# Side-chain replacements in a minibinder against a VapC family toxin

The target is a type II toxin-antitoxin system VapC family toxin from Actinomycetes.

Target sequence: MYTTAVTVAEIRYGIARLPDGQRRDSLQQAANEIFAAFPRQVLPFDLAAAGAYADVVAGRDRIGRPIDGFDAQIAAICRTQVAALATRNTKDFADTGIEVVDPWQGTAAEDR

Starting binder sequence: DKKEIIKSIKKALRKYKNKDTENIVEIFEKLLKVFLKYGKKSEEKLELLENFIIFFLEFAKKGKPPKIIIDKKSFFTLFFID

Structure prediction before any mutation:
């Protein structure tokens, strides 16, 4: 199980933009503890991914469905790493050449 | 009951721990610890965490692609309600 440096940047930004207070500080510490514990699980946006990024963006542009730049970087990393993406927003990653799964879709109500 | 959900998560982690899954089990043990320390411990959030962990344990068991990448919204679902 992995994440990306792009994802880490987005998480840290989402926490940093919160109002000053105990909640923001607690979430910063939680993120710090998670990311510090598993540094090998954070995949970079490297030169190979930069090549795949161009294909992802161009492919979505050709079908009239442009993709957000950060999402395209994540998809590019998934392609070069031969990895599936776990996301609640599966349609945002449609037609990017990656396998996309929703961790909560297949398990929701059946066993409750 | 929050205590029963926490017990269920710990039981699943022990049940699925083996040589092939120990890395993902270690990640989830840390994730649970961080959640209990910093997160909202409502039944809803604990159930979301439980389902997330079970999904990945079953995924690893079934020989899916060796790498799976988690997006920011999966992370925020576990720690943010907003």
């Amino acid at each position: 199980m992995y994440t990306t440096a792009v994802t880490v940047a987005e998480i840290r930004y989402g926490i940093a933009r919160l109002p000053d207070g105990q909640r923001r500080d607690s979430l910063q510490q939680a993120a710090n503890e998670i990311f510090a514990a598993f540094p090998r699980q954070v995949l970079p946006f490297d030169l190979a991914a930069a090549g795949a990024y161009a294909d992802v963006v161009a492919g979505r542009d050709r079908i009239g469905r442009p993709i957000d730049g950060f999402d395209a970087q994540i998809a590019a990393i998934c392609r070069t790493q031969v990895a599936a993406l776990a996301t609640r927003n599966t349609k945002d990653f449609a037609d990017t050449g990656i396998e996309v799964v929703d961790p909560w879709q297949g398990t929701a109500a059946e066993d409750r | 009951d929050k205590k029963e959900i926490i017990k269920s998560i710990k039981k699943a982690l022990r049940k699925y721990k083996n040589k092939d899954t120990e890395n993902i089990v270690e990640i989830f043990e840390k994730l649970l610890k961080v959640f209990l320390k910093y997160g909202k411990k409502s039944e809803e959030k604990l159930e979301l965490l439980e389902n997330f962990i079970i999904f990945f344990l079953e995924f690893a068991k079934k020989g899916k692609p060796p790498k799976i990448i988690i997006d920011k919204k999966s992370f925020f679902t576990l720690f943010f309600i907003d």

Every structure and every effect on binding described here is computed, not measured by experiment.

## Round 1: F59Y and I69V

Binder F59, in helix 3, makes no steady contact. I69, in the binder's strand, packs against the target's T3, T4, L43, C78, A83 and L85 and forms backbone hydrogen bonds with A84 and A86. With both replacements, predicted affinity improves, and this design becomes the baseline.

V69 keeps the backbone bonds and rests on the target's Y2, T3, C78 and L85, while Y59 grazes A84. Valine suits a strand and may fit more comfortably, but either replacement could be responsible.

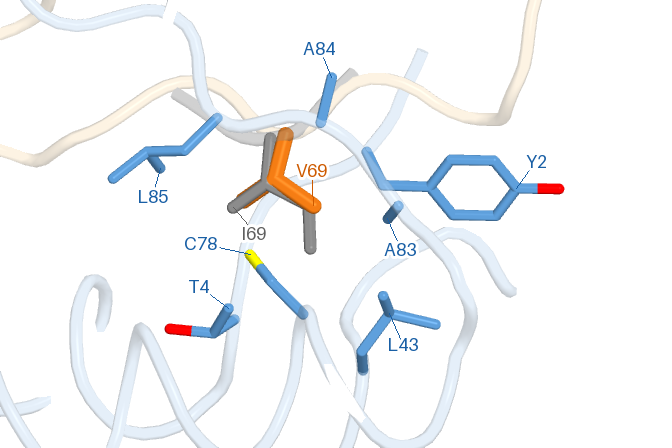
I69V near target Y2, L43, C78 and L85, with the old side chain gray, the new one orange and target residues blue. These views use one predicted model apiece and draw its polar contacts as dashes; the description keeps to bonds found in a majority of the models.

## Round 2: V69I and I70L

Binder V69 sits against the target's C78 and L85, and its neighbor I70 touches M1 and F38. The variant is predicted to bind less avidly than the baseline, which stands.

I69 recovers its original contacts, while L70 loses the target's F38. Isoleucine's wider reach does not rescue the pair. It may crowd the site, or leucine may suit the strand less well.

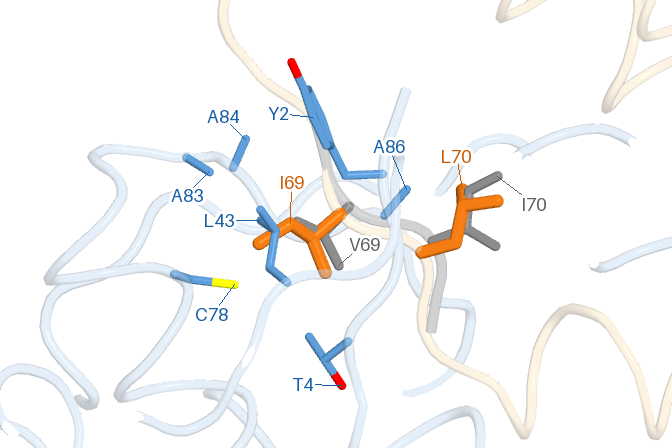
V69I and I70L, with target Y2, L43, C78, A84 and A86.

## Round 3: V69A and I70L

The same binder positions change, with V69 starting against the target's Y2, T3, C78 and L85, and I70 against M1 and F38. Predicted affinity falls sharply, and the baseline is kept.

A69 holds its backbone bonds but packs only on the target's Y2. Since round 2 also carries I70L, the deeper loss points to alanine, which probably leaves the nonpolar pocket underfilled.

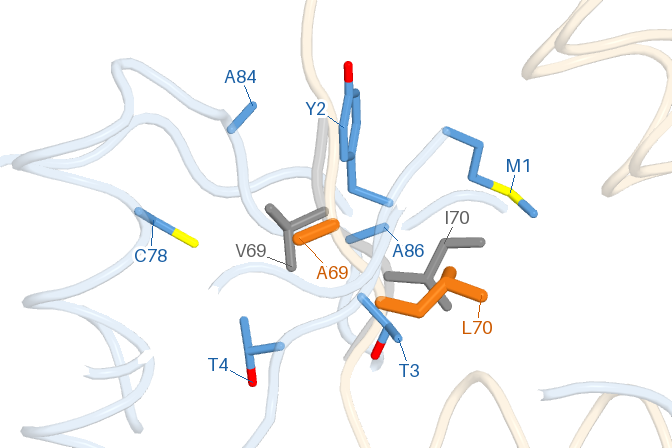
V69A and I70L, with target M1, Y2, T3 and C78.

## Round 4: F55N and K67P

Binder F55, in helix 3, covers the target's V101 and P103. K67, in the loop before the strand, packs on the target's Y2 and A83 and hydrogen-bonds to Q81 and the A84 backbone. Introducing these replacements is expected to lower binding, so neither is kept.

N55 gives up the target's V101 but bonds to the P103 backbone. P67 loses the Q81 bond and retains the other contacts. These losses may add up, though neither is tested alone.

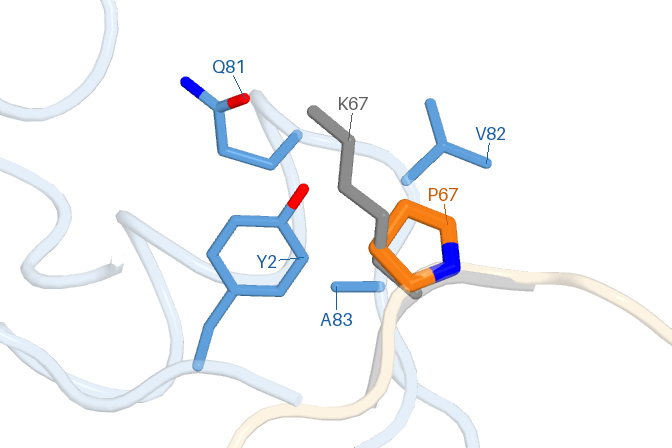
K67P, with target Y2, Q81, V82 and A83.

## Round 5: L31N and K67V

Binder L31, in helix 2, lies on the target's I34 and F38, while K67 meets Y2, Q81, A83 and A84. The pair is predicted to be strongly affinity-reducing and is dropped.

The model finds no reliable bound arrangement, so new contacts cannot be read. Placing a polar amide against a hydrophobic patch is a plausible cause, but K67V may contribute.

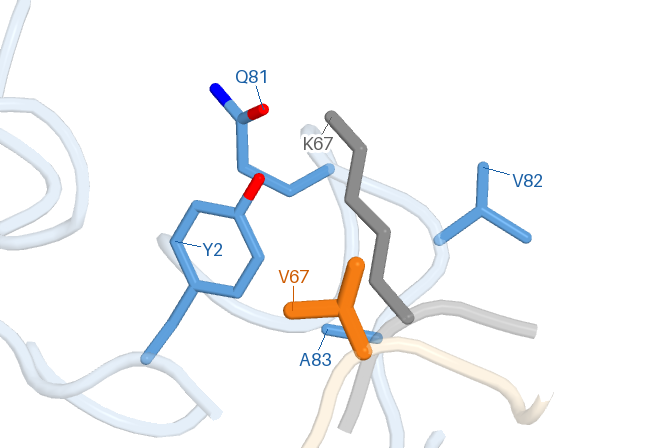
K67V, with target Y2, Q81, V82 and A83.

## Round 6: F55N and F56I

In binder helix 3, F55 touches the target's V101 and P103, and F56 touches M1 and A86. Predicted binding persists essentially unchanged, and the baseline stays.

N55 again bonds to the target's P103 backbone, and I56 shifts onto P103. Binder Y59 now packs on the target's A84 and V101 and bonds to E99, possibly compensating for the lost rings. F55N is therefore tolerable in at least one setting.

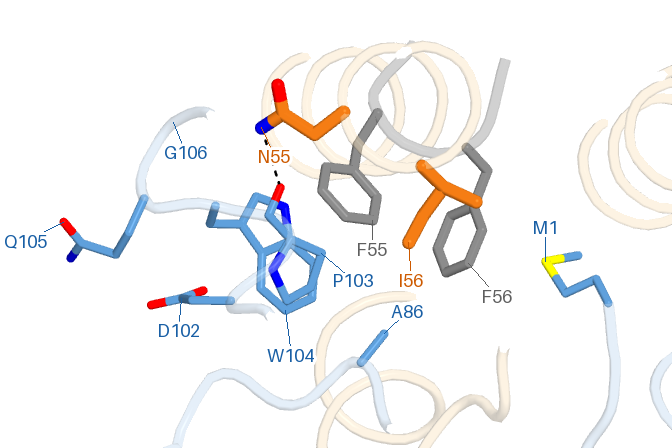
F55N and F56I, with target M1, A86, P103 and W104.

## Round 7: F52T and F55Y

Binder F52, in helix 3, packs on the target's P103 and W104, and F55 on V101 and P103. Modelled affinity worsens, so the baseline is retained.

T52 hydrogen-bonds to the target's W104 but leaves P103, and Y55 leaves V101. Binder L48 also loses its backbone bond to W104. The new polar contact may be a poor exchange for phenylalanine's broad nonpolar face.

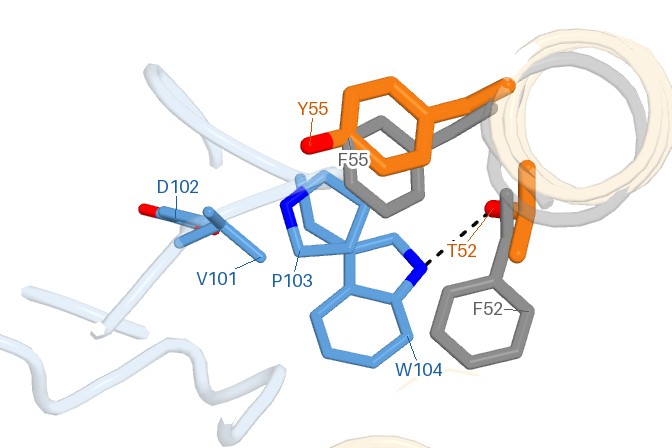
F52T and F55Y, with target V101, D102, P103 and W104.

## Round 8: I68T and F80L

Binder I68, in the strand, packs on the target's A84 and A86. F80, in helix 4, spans the target's I11, I15, L27, A31 and I34. This variant is predicted to bind more weakly than the baseline and is set aside.

T68 keeps its backbone bond to the target's Y2 but loses its packing, and L80 only brushes L27. Both replacements remove hydrophobic surface, which probably accounts for the decline.

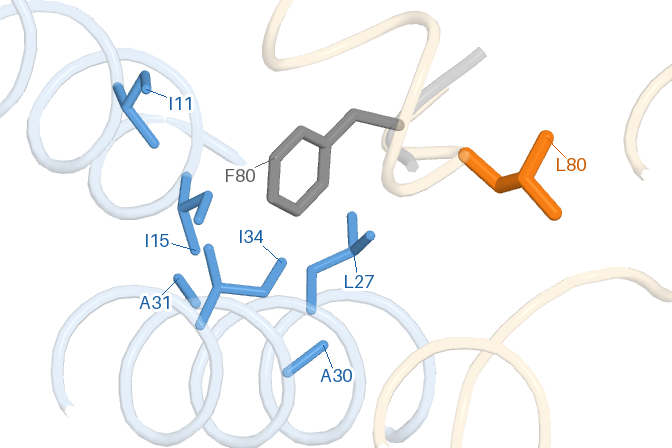
F80L, with target I11, I15, L27, A31 and I34.

## Round 9: K30E and F52Y

Binder K30, in helix 2, touches the target's A37, and F52 touches P103 and W104. Computed affinity falls relative to the baseline, which remains in place.

Both new residues keep those partners, so their contacts do not explain the result. Glutamate could be repelled by the target's E33, which pairs with K30 in the starting design, or tyrosine's hydroxyl could be awkward to accommodate.

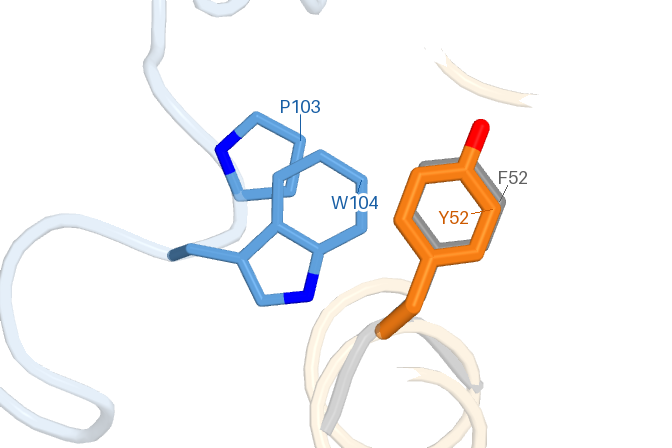
F52Y, with target P103 and W104.

## Round 10: F75V and T77W

In binder helix 4, F75 reaches the target's T3, T7, I11, I34 and F38, while T77 touches W104. Introducing the pair is predicted to lower binding, and it is not carried forward.

V75 leaves that largely hydrophobic pocket and just skims the target's W104, while W77 lies against G14. The swapped sides suggest that the helix is repositioned, with the added tryptophan failing to make up for the lost packing.

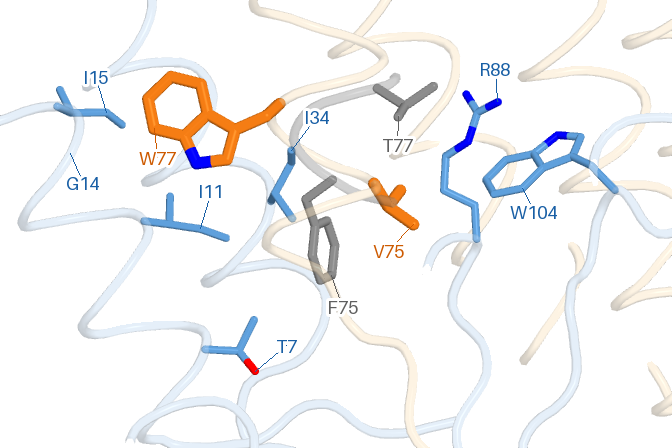
F75V and T77W, with target T7, I11, G14, I34 and W104.

## Round 11: E50H and K72L

Binder E50, in helix 3, has no steady contact. K72, in helix 4, forms a salt bridge with the target's E10. The pair is predicted to be strongly affinity-enhancing and becomes the new baseline.

L72 settles among the target's T3, I11, I34, F35 and F38, much of the site that binder F75 held before. Binder K73 takes over the contact with E10, although binder K40 comes close to the like-charged target R23. Burying leucine while a neighboring lysine serves the acid is the likely benefit. H50 makes no steady contact, but an indirect contribution cannot be excluded.

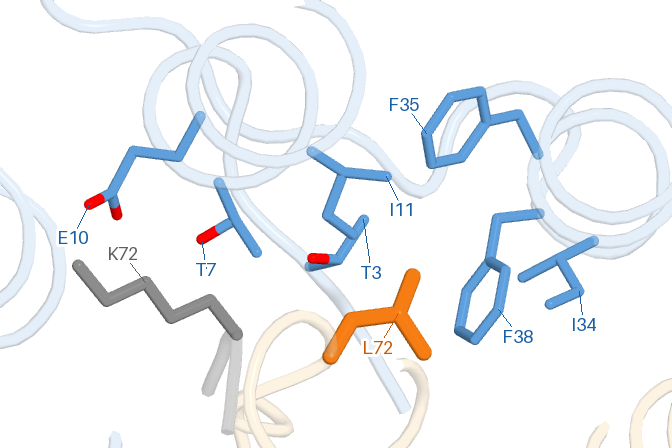
K72L, with target T3, E10, I11, I34, F35 and F38.

## Round 12: E58K and S74A

Binder E58, in helix 3, has no steady partner, and S74, in helix 4, hydrogen-bonds to the target's N89. Predicted binding holds at about the same level, so the round 11 baseline stays.

K58 makes only marginal contact with the target's E110, and A74 with N89. The serine's hydrogen bond appears dispensable here, perhaps because water can replace it.

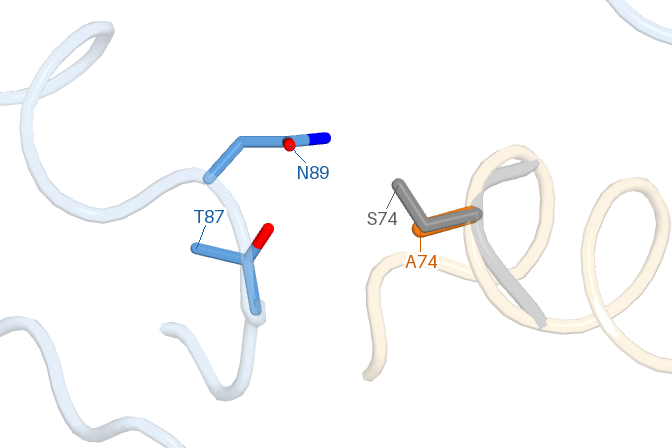
S74A, with target T87 and N89.

## Round 13: F56L and K67P

Binder F56 packs on the target's M1 and A86, while K67 meets Y2, Q81, A83 and A84. Modelled affinity is maintained, and the baseline is unchanged.

L56 keeps only a light touch on its partners. P67 again loses the bond to the target's Q81, while binder Y59 gains one to E99. Both replacements from round 4 have now appeared in neutral pairs, so that earlier loss probably depends on their combination or their surroundings.

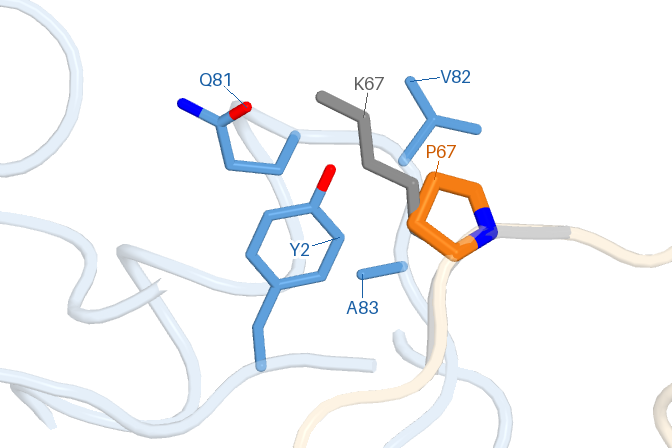
K67P, with target Y2, Q81, V82 and A83.

## Round 14: N51R and F80L

Binder N51, in helix 3, touches the target's T107, and F80 now rests on A30 and I34. The variant is expected to bind less avidly than the baseline and is not adopted.

R51 packs on the target's W104 and bonds to its backbone, while L80 scarcely reaches L27, A30 and I34. As in round 8, leucine seems too small to replace the ring, although F80L is never tested alone.

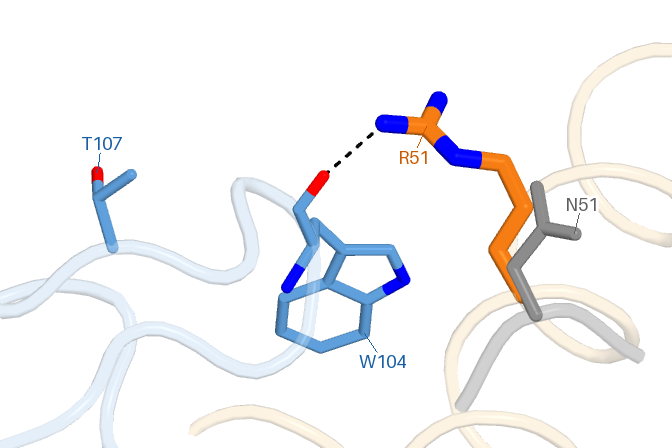
N51R, with target W104 and T107.

## Round 15: L48V and I70V

Binder L48, in helix 3, makes a backbone hydrogen bond to the target's W104, and I70 packs on M1 and F38. Predicted affinity stays level, and the baseline stands.

V48 retains only slight contact with the target's W104. V70 loses F38 but keeps M1 and the backbone bond to Y2. Valine branches at the beta carbon, as isoleucine does, which may preserve the strand pairing.

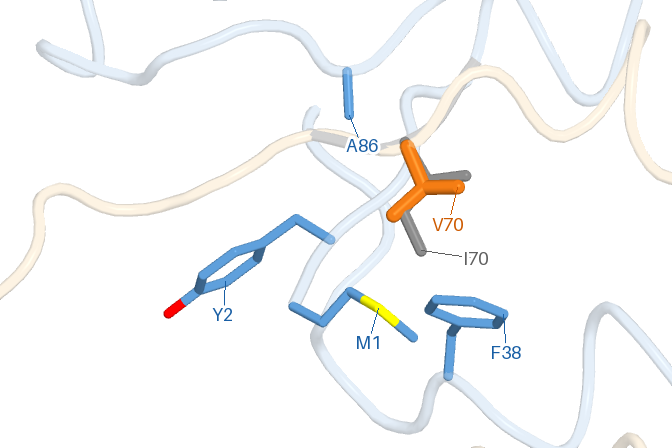
I70V, with target M1, Y2, F38 and A86.

## Round 16: I68L and F75L

Binder I68 packs on the target's M1, A84 and A86, while F75 now only grazes I34. Introducing these replacements is expected to lower binding, so the baseline is kept.

L68 loses the target's M1, L75 moves onto W104, and binder S74 loses its bond to N89. Leucine may fit the strand less well or shift helix 4, but the two effects cannot be separated.

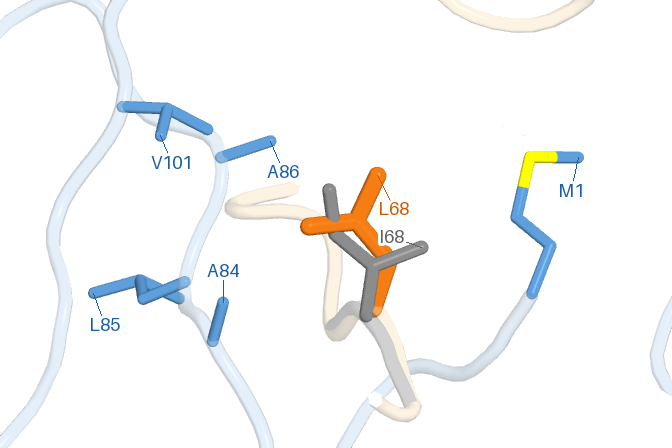
I68L, with target M1, A84, L85, A86 and V101.

## The final design and what the target favors

The best design comes from round 11 and carries E50H, F59Y, I69V and K72L. It is predicted to bind far better than the starting design, with a confidently modelled interface.

Final binder sequence: DKKEIIKSIKKALRKYKNKDTENIVEIFEKLLKVFLKYGKKSEEKLELLHNFIIFFLEYAKKGKPPKIVIDLKSFFTLFFID

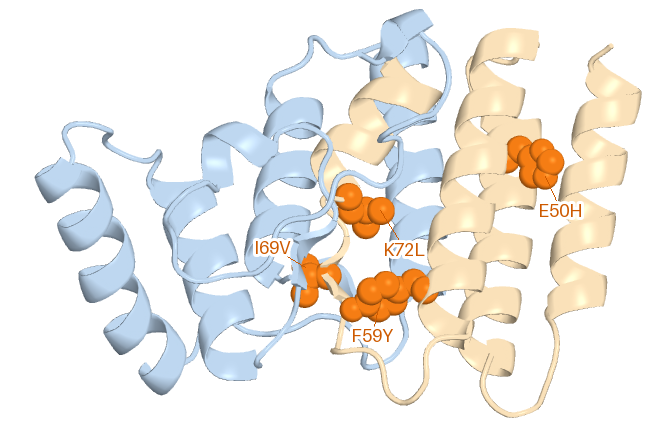
The whole final complex, with the target pale blue, the binder pale orange and the side chains that differ from the start as orange spheres.

The predictions favor a binder whose residues 67 to 71 pair through their backbone with the target's Y2, A84 and A86. Branched hydrophobic side chains suit this stretch: isoleucine at 68, valine at 69, and isoleucine or valine at 70.

The target's nonpolar surface around I11, I34, F35 and F38 favors leucine at binder positions 31 and 72, with phenylalanines at 76 and 80 covering the adjoining helical face. Binder F52 covers the target's P103 and W104. Charged partners suit the nearby acids, with binder K73 meeting target E10 and binder K37 meeting target E33. Binder positions 48, 55, 56, 58, 67 and 74 tolerate change in some combinations.

Because the replacements come in pairs, individual preferences remain inferences. On that basis, the predictions argue against alanine at binder position 69, asparagine at 31, hydroxyl-bearing side chains at 52, threonine or leucine at 68, and shrinking the rings at 75 and 80.